Engineer: The target is an Arm DNA-binding domain-containing protein from Bacteroides, possibly just one domain of it: MARKSFSVLFFIKKGKLLKNGEAPVCMRITVNGCMVDISIKRSCSVNLWNQAKENSKGKDRMSVELNHYIEITRSRIHQIYRELETSDKVITVDLVRKLYYGVDEDNKTLLQVFREHNEQIRKLIGKDFVSKTCNGMEPLPDI

The starting minibinder is: SEIEEVERQMEELDGITAGEGVAKMVALMKLAEKYKKSGDYKKAKAIEKQIDKKKKEWEKIDERLEELGFRRKELKRQQ

Predicted structure:
């Protein structure tokens, strides 16, 4: 049985509670046992968050908008992973993170970001150093 | 079922940090800010210490909920 794993989990960080009773919303992307936590730059009232459903149980406009954004983001991560699956390249959490931030940053298509990554990988063919650690060592572009 | 038990544990953990706990933490944060503004830095720091201790407790609950959330996803995939 193959040990392939890919998942996206949305959660809040209650330990980073804000003065307005909200906590930051993050996603954890897991690829083959490595994981990275990424803020989606949104928050949710702690009292409204439903961890089993990974969204807000509120019916207010803010909760509806958050839940929609969560689903859009989930779809983007799954789409990134699916595109990488059709390649013969090694899939890593760092690559998924790069593609996620690239789509946000420049309105680049997933194809453009994927193409740029393949060029970087070609320079590195023969090494598995994109990292087995779950915390990417590559600095993120500042935005 | 295993999924129902995981969801029960997640609901239990959510209950520990929700409701009254959130309101009390927010009130403490506002009180610490009030003391800072009035120059009573000793009282502000004492309250901030309480907040930090509770936040560390909540960090552990966060980690457990994340583990259970991942477990739930794995169980659903096996269905």
């Amino acid at each position: 049985m193959a040990r392939k794993s890919f998942s996206v989990l949305f959660f809040i960080k209650k330990g980073k509670l804000l003065k307005n009773g909200e906590a930051p919303v993050c996603m954890r992307i897991t690829v083959n046992g490595c994981m990275v936590d990424i803020s989606i730059k949104r928050s949710c009232s702690v009292n409204l968050w439903n961890q089993a459903k990974e969204n807000s149980k509120g019916k207010d406009r803010m909760s509806v908008e958050l839940n929609h954004y969560i689903e859009i983001t989930r779809s983007r991560i799954h789409q990134i992973y699916r595109e990488l699956e059709t390649s013969d390249k090694v899939i890593t959490v760092d690559l998924v993170r790069k593609l996620y931030y690239g789509v946000d940053e420049d309105n680049k298509t997933l194809l453009q970001v994927f193409r740029e990554h393949n060029e970087q990988i070609r320079k590195l063919i023969g090494k598995d150093f994109v990292s087995k650690t779950c915390n990417g060592m590559e600095p993120l572009p500042d935005i | 079922s295993e999924i129902e038990e995981v969801e029960r544990q997640m609901e239990e953990l959510d209950g520990i940090t929700a409701g009254e706990g959130v309101a009390k933490m927010v009130a403490l944060m506002k009180l610490a800010e009030k003391y800072k503004k009035s120059g009573d830095y000793k009282k502000a720091k004492a309250i901030e210490k309480q907040i930090d201790k509770k936040k560390k407790e909540w960090e552990k609950i966060d980690e457990r909920l994340e583990e259970l959330g991942f477990r739930r996803k794995e169980l659903k995939r096996q269905q």

Analyst: All structures and effects here are computed predictions, and none is measured.

Engineer: Is the M25L/K73R variant a stronger binder than the starting design?

Analyst: No, it's predicted to be far weaker. Binder L25 still rests against target L17. Binder R73 keeps the lysine's hydrogen bond to the target's V8 backbone and its salt bridge with E54, but stops packing against L9. That loss may matter, though new contacts appear elsewhere and neither substitution is isolated. The starting design remains the template.

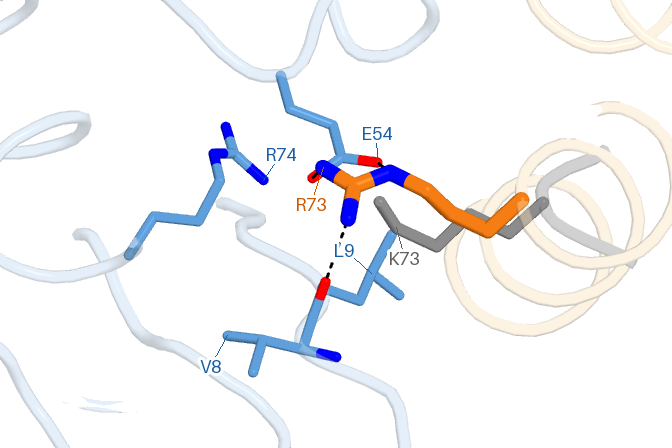
K73R near target V8, L9, E54 and R74, with the old side chain gray, the new one orange and target residues blue. In every panel, a dashed line is a polar contact in that particular model; the description keeps to bonds found in a majority of the models.

Engineer: Is M29L/E33I/K55Y a gain or a loss for binding?

Analyst: Seemingly a large loss, with no reliable complex predicted. In the template, binder M29 lies against target L17 and K19, binder E33 pairs with that lysine's charge, and binder K55 hydrogen-bonds to the target's L17 backbone. All three substitutions alter the hold on one target loop, so blame is hard to assign.

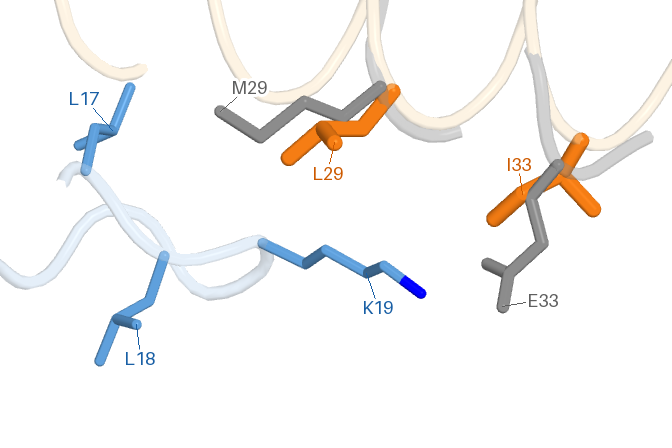
M29L and E33I, overlaid on the template's pose, near target L17, L18 and K19.

Engineer: In the model, does D14L/V26A tighten or loosen the complex?

Analyst: It loosens the modelled complex greatly, leaving no dependable pose. Leucine cannot make binder D14's salt bridge with target K14, and alanine offers target K19 less surface than binder V26 does. Either could contribute.

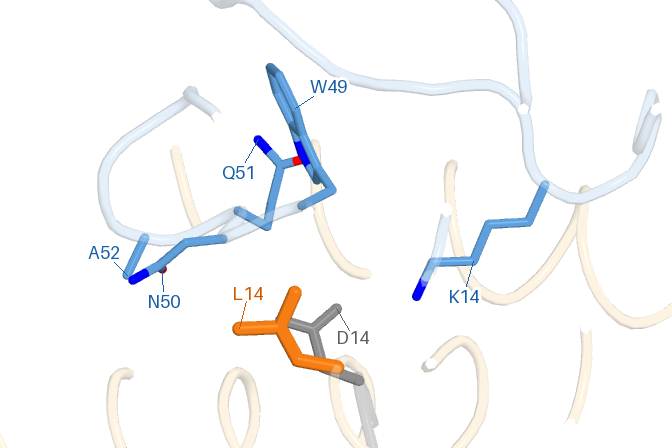
D14L, overlaid on the template's pose, near target K14, Q51 and A52.

Engineer: Does K55L/K73Y reduce affinity for the target?

Analyst: Yes, predicted affinity falls sharply, and the binder's placement becomes uncertain. Both binder lysines hydrogen-bond to target backbone in the template, and K73 also pairs with target E54. Tyrosine cannot replace that charge, which is one plausible cause.

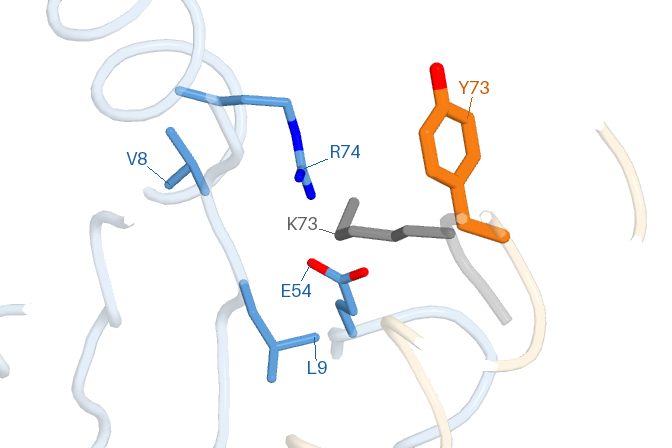
K73Y, overlaid on the template's pose, near target V8, L9, E54 and R74.

Engineer: Is the M29L/R72H variant a stronger binder?

Analyst: Yes, it's predicted to be stronger, and it becomes the template. Binder L29 keeps methionine's packing against target L17 and K19, and binder V22 now reaches L17 too. Binder H72 still touches target A52 but gives up arginine's hydrogen bond to its backbone, while binder K55 loses its bond to target L17. Snugger nonpolar packing may outweigh those losses, though neither substitution can take sole credit.

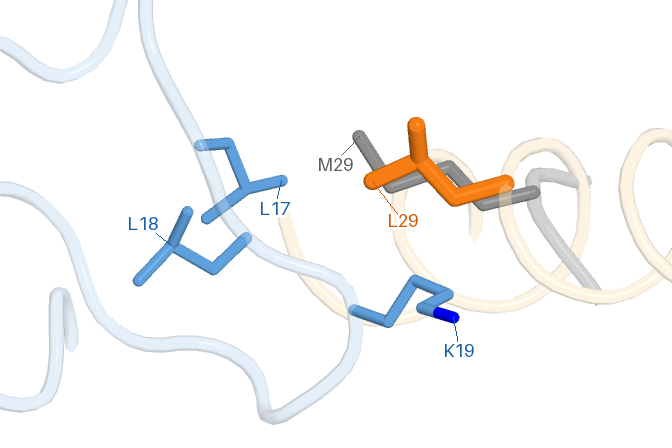
M29L near target L17, L18 and K19.

Engineer: Is T17I/M25V a gain or a loss?

Analyst: A predicted loss. In the binder's first helix, I17 still touches target K14 but lacks threonine's hydroxyl for hydrogen bonding to it. Binder V25 stays against target L17, yet binder L29 loses that contact, and binder G19 loses its backbone bond to target N47. These losses seem to outweigh the restored bond from binder K55.

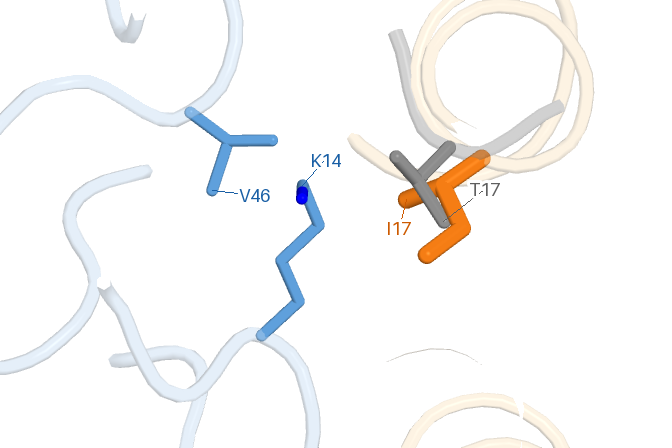
T17I near target K14 and V46.

Engineer: Does E59I/D62S/L65H tighten or loosen the modelled complex?

Analyst: It loosens it severely, and no convincing pose emerges. Binder E59 and L65 only graze the target, whereas binder D62 sits against target K13 and K14 and hydrogen-bonds to the backbone of K14 and G15. Losing that aspartate is the likeliest cause, although it isn't changed alone.

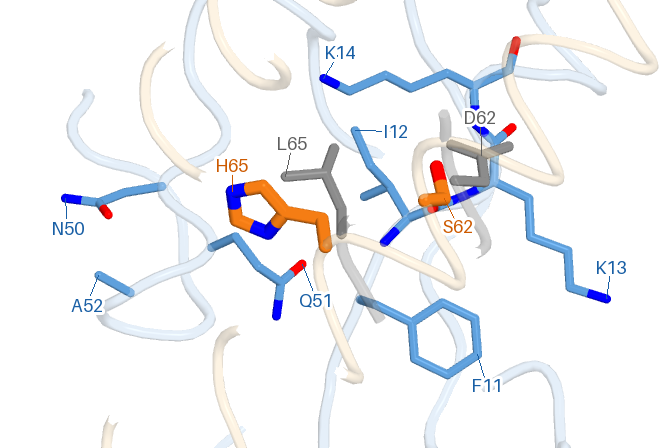
D62S and L65H, overlaid on the template's pose, near target K13, K14, Q51 and A52.

Engineer: Does E66A/K73R reduce affinity?

Analyst: Yes, predicted affinity decreases. Binder E66 lies across target strand residues F11 and R28 and forms a salt bridge with R28. Alanine hardly reaches that surface, though binder E63 takes over the bridge. Binder R73 gains a bond to the target's V8 backbone but again lacks the packing on L9. Reduced coverage of these strands may explain the decline.

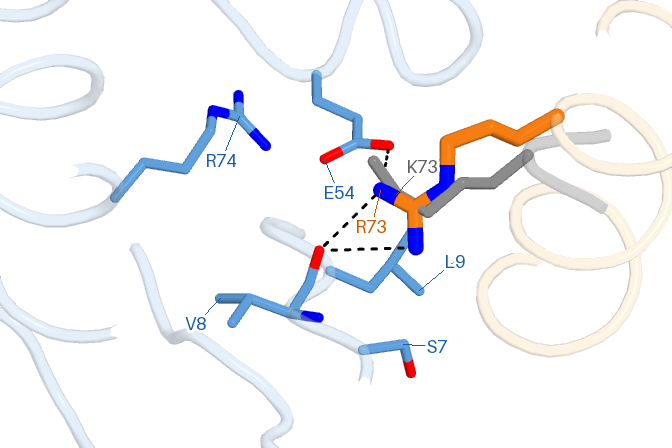
K73R near target V8, L9, E54 and R74.

Engineer: Is the E33M/D62E variant a stronger binder?

Analyst: No, it's predicted to be far weaker. Binder M33 touches target K19 without the salt bridge. Binder E62 keeps the hydrogen bond to the target's K14 backbone but loses the one to G15. Glutamate preserves the charge, so its extra length may fit this loop poorly, though the lost bridge could also count.

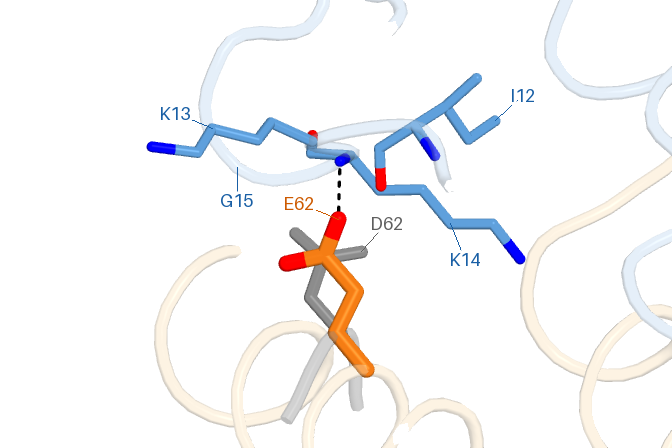
D62E near target K13, K14 and G15.

Engineer: Is M25Y/E66Y a gain or a loss?

Analyst: Seemingly neither, a wash in the prediction, so the template stays. Binder Y25 remains against target L17 and adds a hydrogen bond to the target's G15 backbone. Binder Y66 gives up the salt bridge and the contact with target F11, but packs against L9 and R28. Gains and losses may cancel, suggesting that the bridge is replaceable.

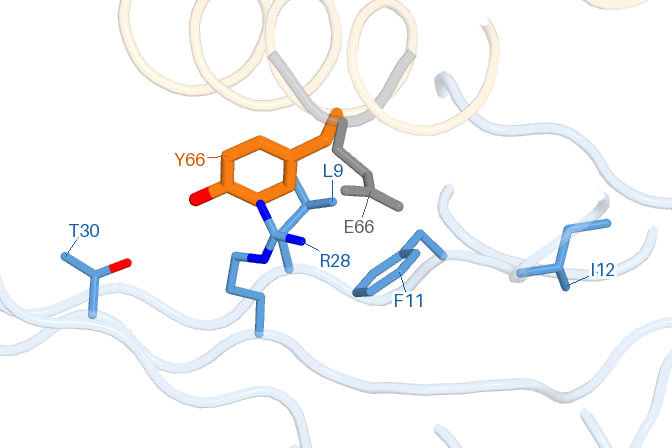
E66Y near target L9, F11 and R28.

Engineer: Does V22T/F70M tighten or loosen the modelled complex?

Analyst: Neither, it holds about as well. Binder V22 nestles against target L17 and V46, which the more polar threonine merely brushes. Binder F70 only skims target S7 and L9, while flexible methionine settles against R28 and M35. One contact may pay for the other, and neither substitution is kept.

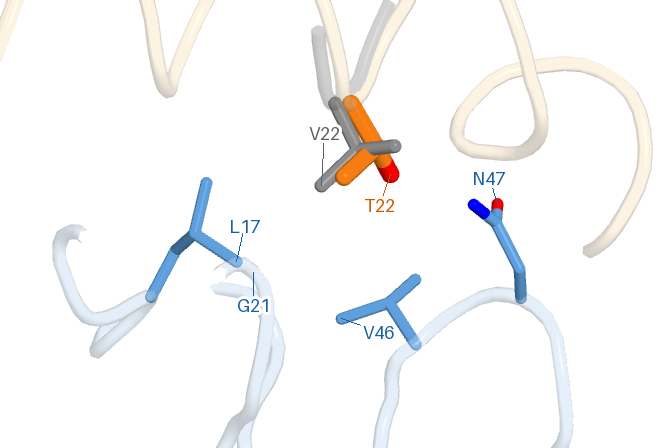
V22T near target L17, G21, V46 and N47.

Engineer: Does D14E/A18T/W58F reduce affinity?

Analyst: No, predicted affinity is steady. At binder position 14, the salt bridge with target K14 gives way to a hydrogen bond with the target's Q51 backbone, and binder D62 picks up the bridge. Binder T18 gains packing on target V46, while the smaller binder F58 keeps target K14 but loses L17. These trades appear to balance, and the template stands.

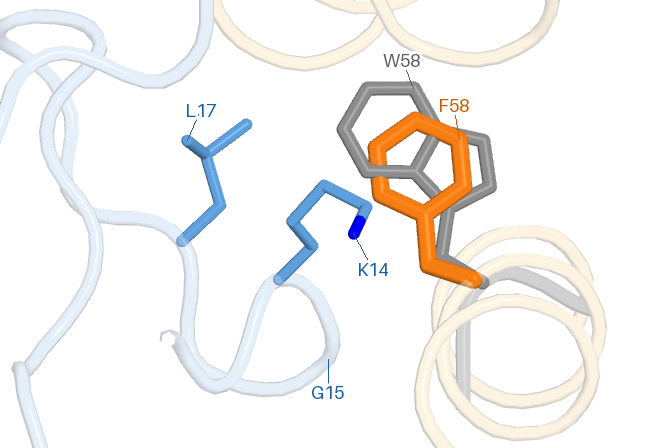
W58F near target K14, G15 and L17.

Engineer: Is the K55E/D62A variant a stronger binder?

Analyst: No, it's predicted to be much weaker, with no trustworthy pose. Alanine cannot make binder D62's hydrogen bonds to the target loop, and binder E55 reverses a charge beside target G15. Position 62 is again suspect, but the reversal may contribute.

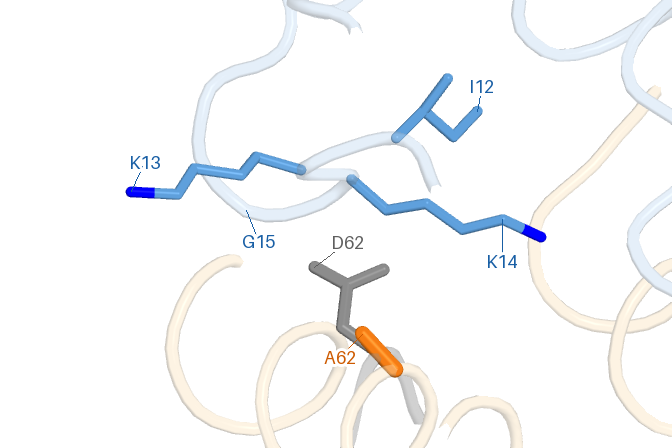
D62A, overlaid on the template's pose, near target K13, K14 and G15.

Engineer: Is K55N/E59K a gain or a loss?

Analyst: Predicted to be a wash, leaving the template in place. Binder N55 touches target G15 as lysine does, and binder K59 stays as peripheral as the glutamate. Neither original charge seems essential here.

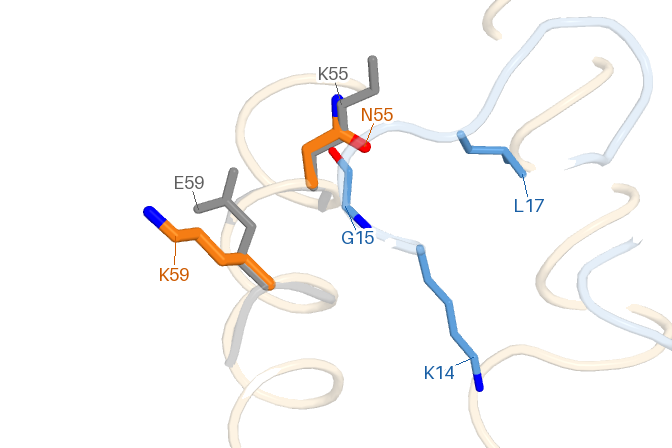
K55N and E59K near target K14, G15 and L17.

Engineer: Does I16A/V22T/K55R tighten or loosen the modelled complex?

Analyst: Neither, it's essentially unchanged, so nothing carries forward. Binder position 16 makes no lasting target contact with either residue. Binder R55 adds hydrogen bonds to the backbone of target G15 and L17, but binder T22 again slackens the packing on target L17 and V46, possibly offsetting them.

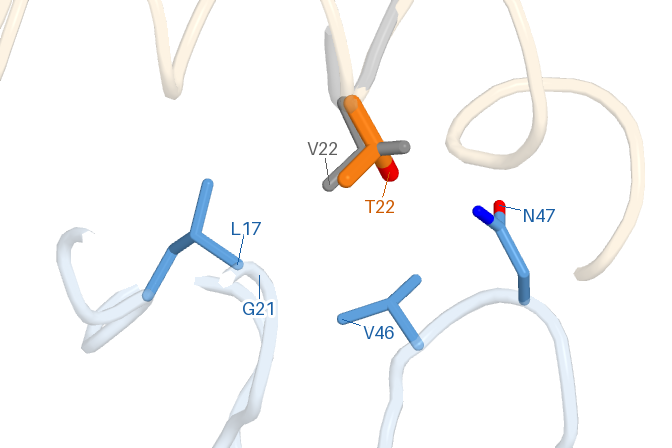
V22T near target L17, G21, V46 and N47.

Engineer: Does D14E/K55R/F70M reduce affinity?

Analyst: No, predicted affinity increases, and this becomes the template. Binder E14 trades the salt bridge with target K14 for a bond to the target's Q51 backbone. Binder R55 bonds to the backbone of target G15 and L17, and binder M70 packs against target R28 and M35. Each substitution has appeared in a neutral variant. Here they come with binder V22 and W58 intact, which may let their contacts add up.

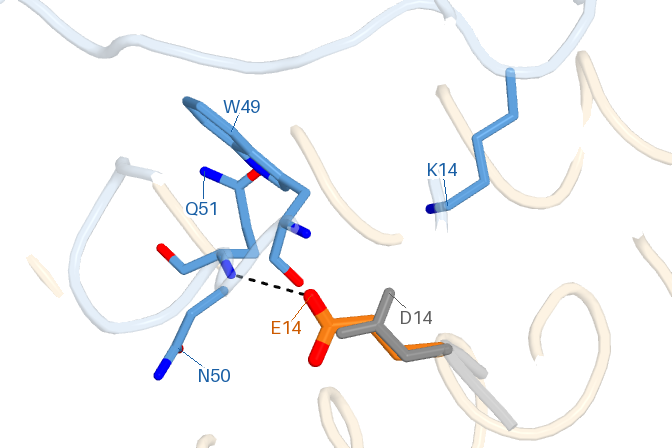
D14E near target K14, W49, N50 and Q51.

Engineer: Is the E33S/R55Q variant a stronger binder?

Analyst: No, it's predicted to bind about as well, and the template stays. Binder S33 replaces the salt bridge to target K19 with a hydrogen bond. Binder Q55 loses arginine's backbone bonds and scarcely meets target G15. The contacts don't explain why this costs so little, and they caution against crediting R55 alone for the previous gain.

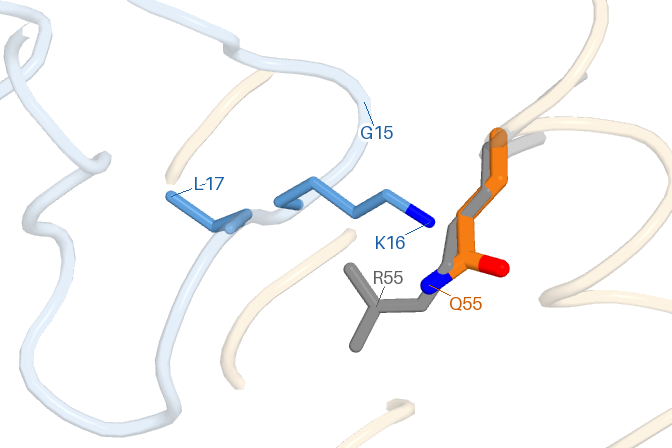
R55Q near target G15, K16 and L17.

Engineer: Is E14K/V26T/E59R a gain or a loss?

Analyst: A large predicted loss, with no settled pose. The binder's new K14 replaces the glutamate bonded to target Q51 and may repel the target's own K14. Binder T26 puts a hydroxyl where valine packs against target K19. Binder R59 adds positive charge near the same lysine-rich loop, although lysine there was tolerated alongside K55N.

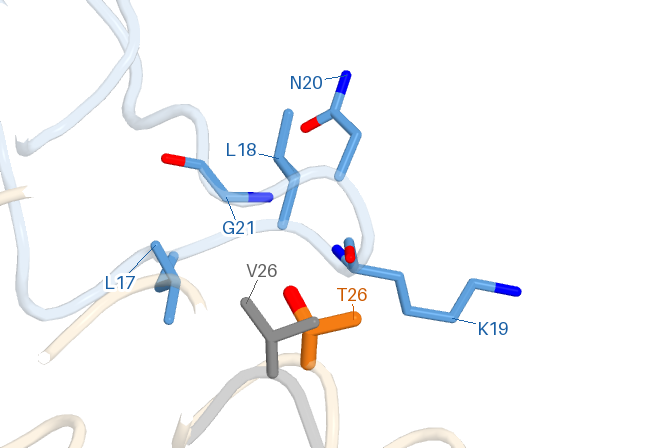
V26T, overlaid on the template's pose, near target L17, K19 and N20.

Engineer: Which design comes out best?

Analyst: The one carrying D14E/M29L/K55R/F70M/R72H, with a confidently modelled interface and far better predicted binding than the start: SEIEEVERQMEELEGITAGEGVAKMVALLKLAEKYKKSGDYKKAKAIEKQIDKKRKEWEKIDERLEELGMRHKELKRQQ

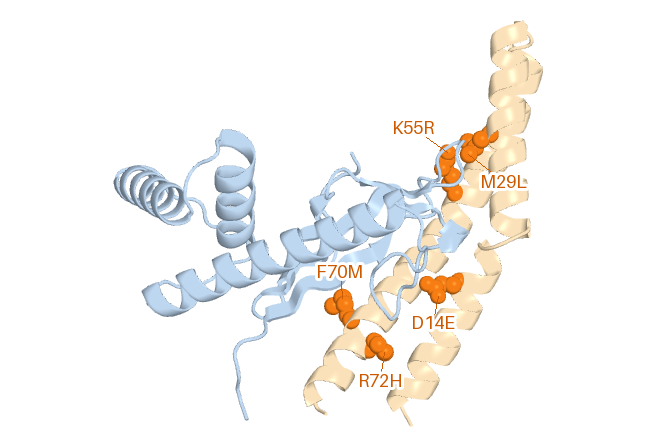
The whole final complex, with the target pale blue, the binder pale orange and side chains that differ from the start as orange spheres.

Engineer: What does this target want from a binder?

Analyst: The predictions favor a close fit around the target loop from K13 to K19. That means aspartate at binder position 62 for the loop's backbone, and nonpolar V22, M25, V26, L29 and W58 against target L17 and K19. They also favor an acidic residue at binder position 14 and a hydrogen-bonding one at 33. Arginine suits binder position 55, though smaller polar residues are tolerated.

On the target's strands, they favor binder K73 against L9 and E54, glutamate or perhaps tyrosine at 66 against R28, and methionine at 70 against R28 and M35. Binder H72 maintains the contact with target A52.

They argue against replacing binder D62, K73 or V26, removing the acid at 14, or trimming 66 to alanine. Every variant changes several residues, so these single-position preferences remain inferences.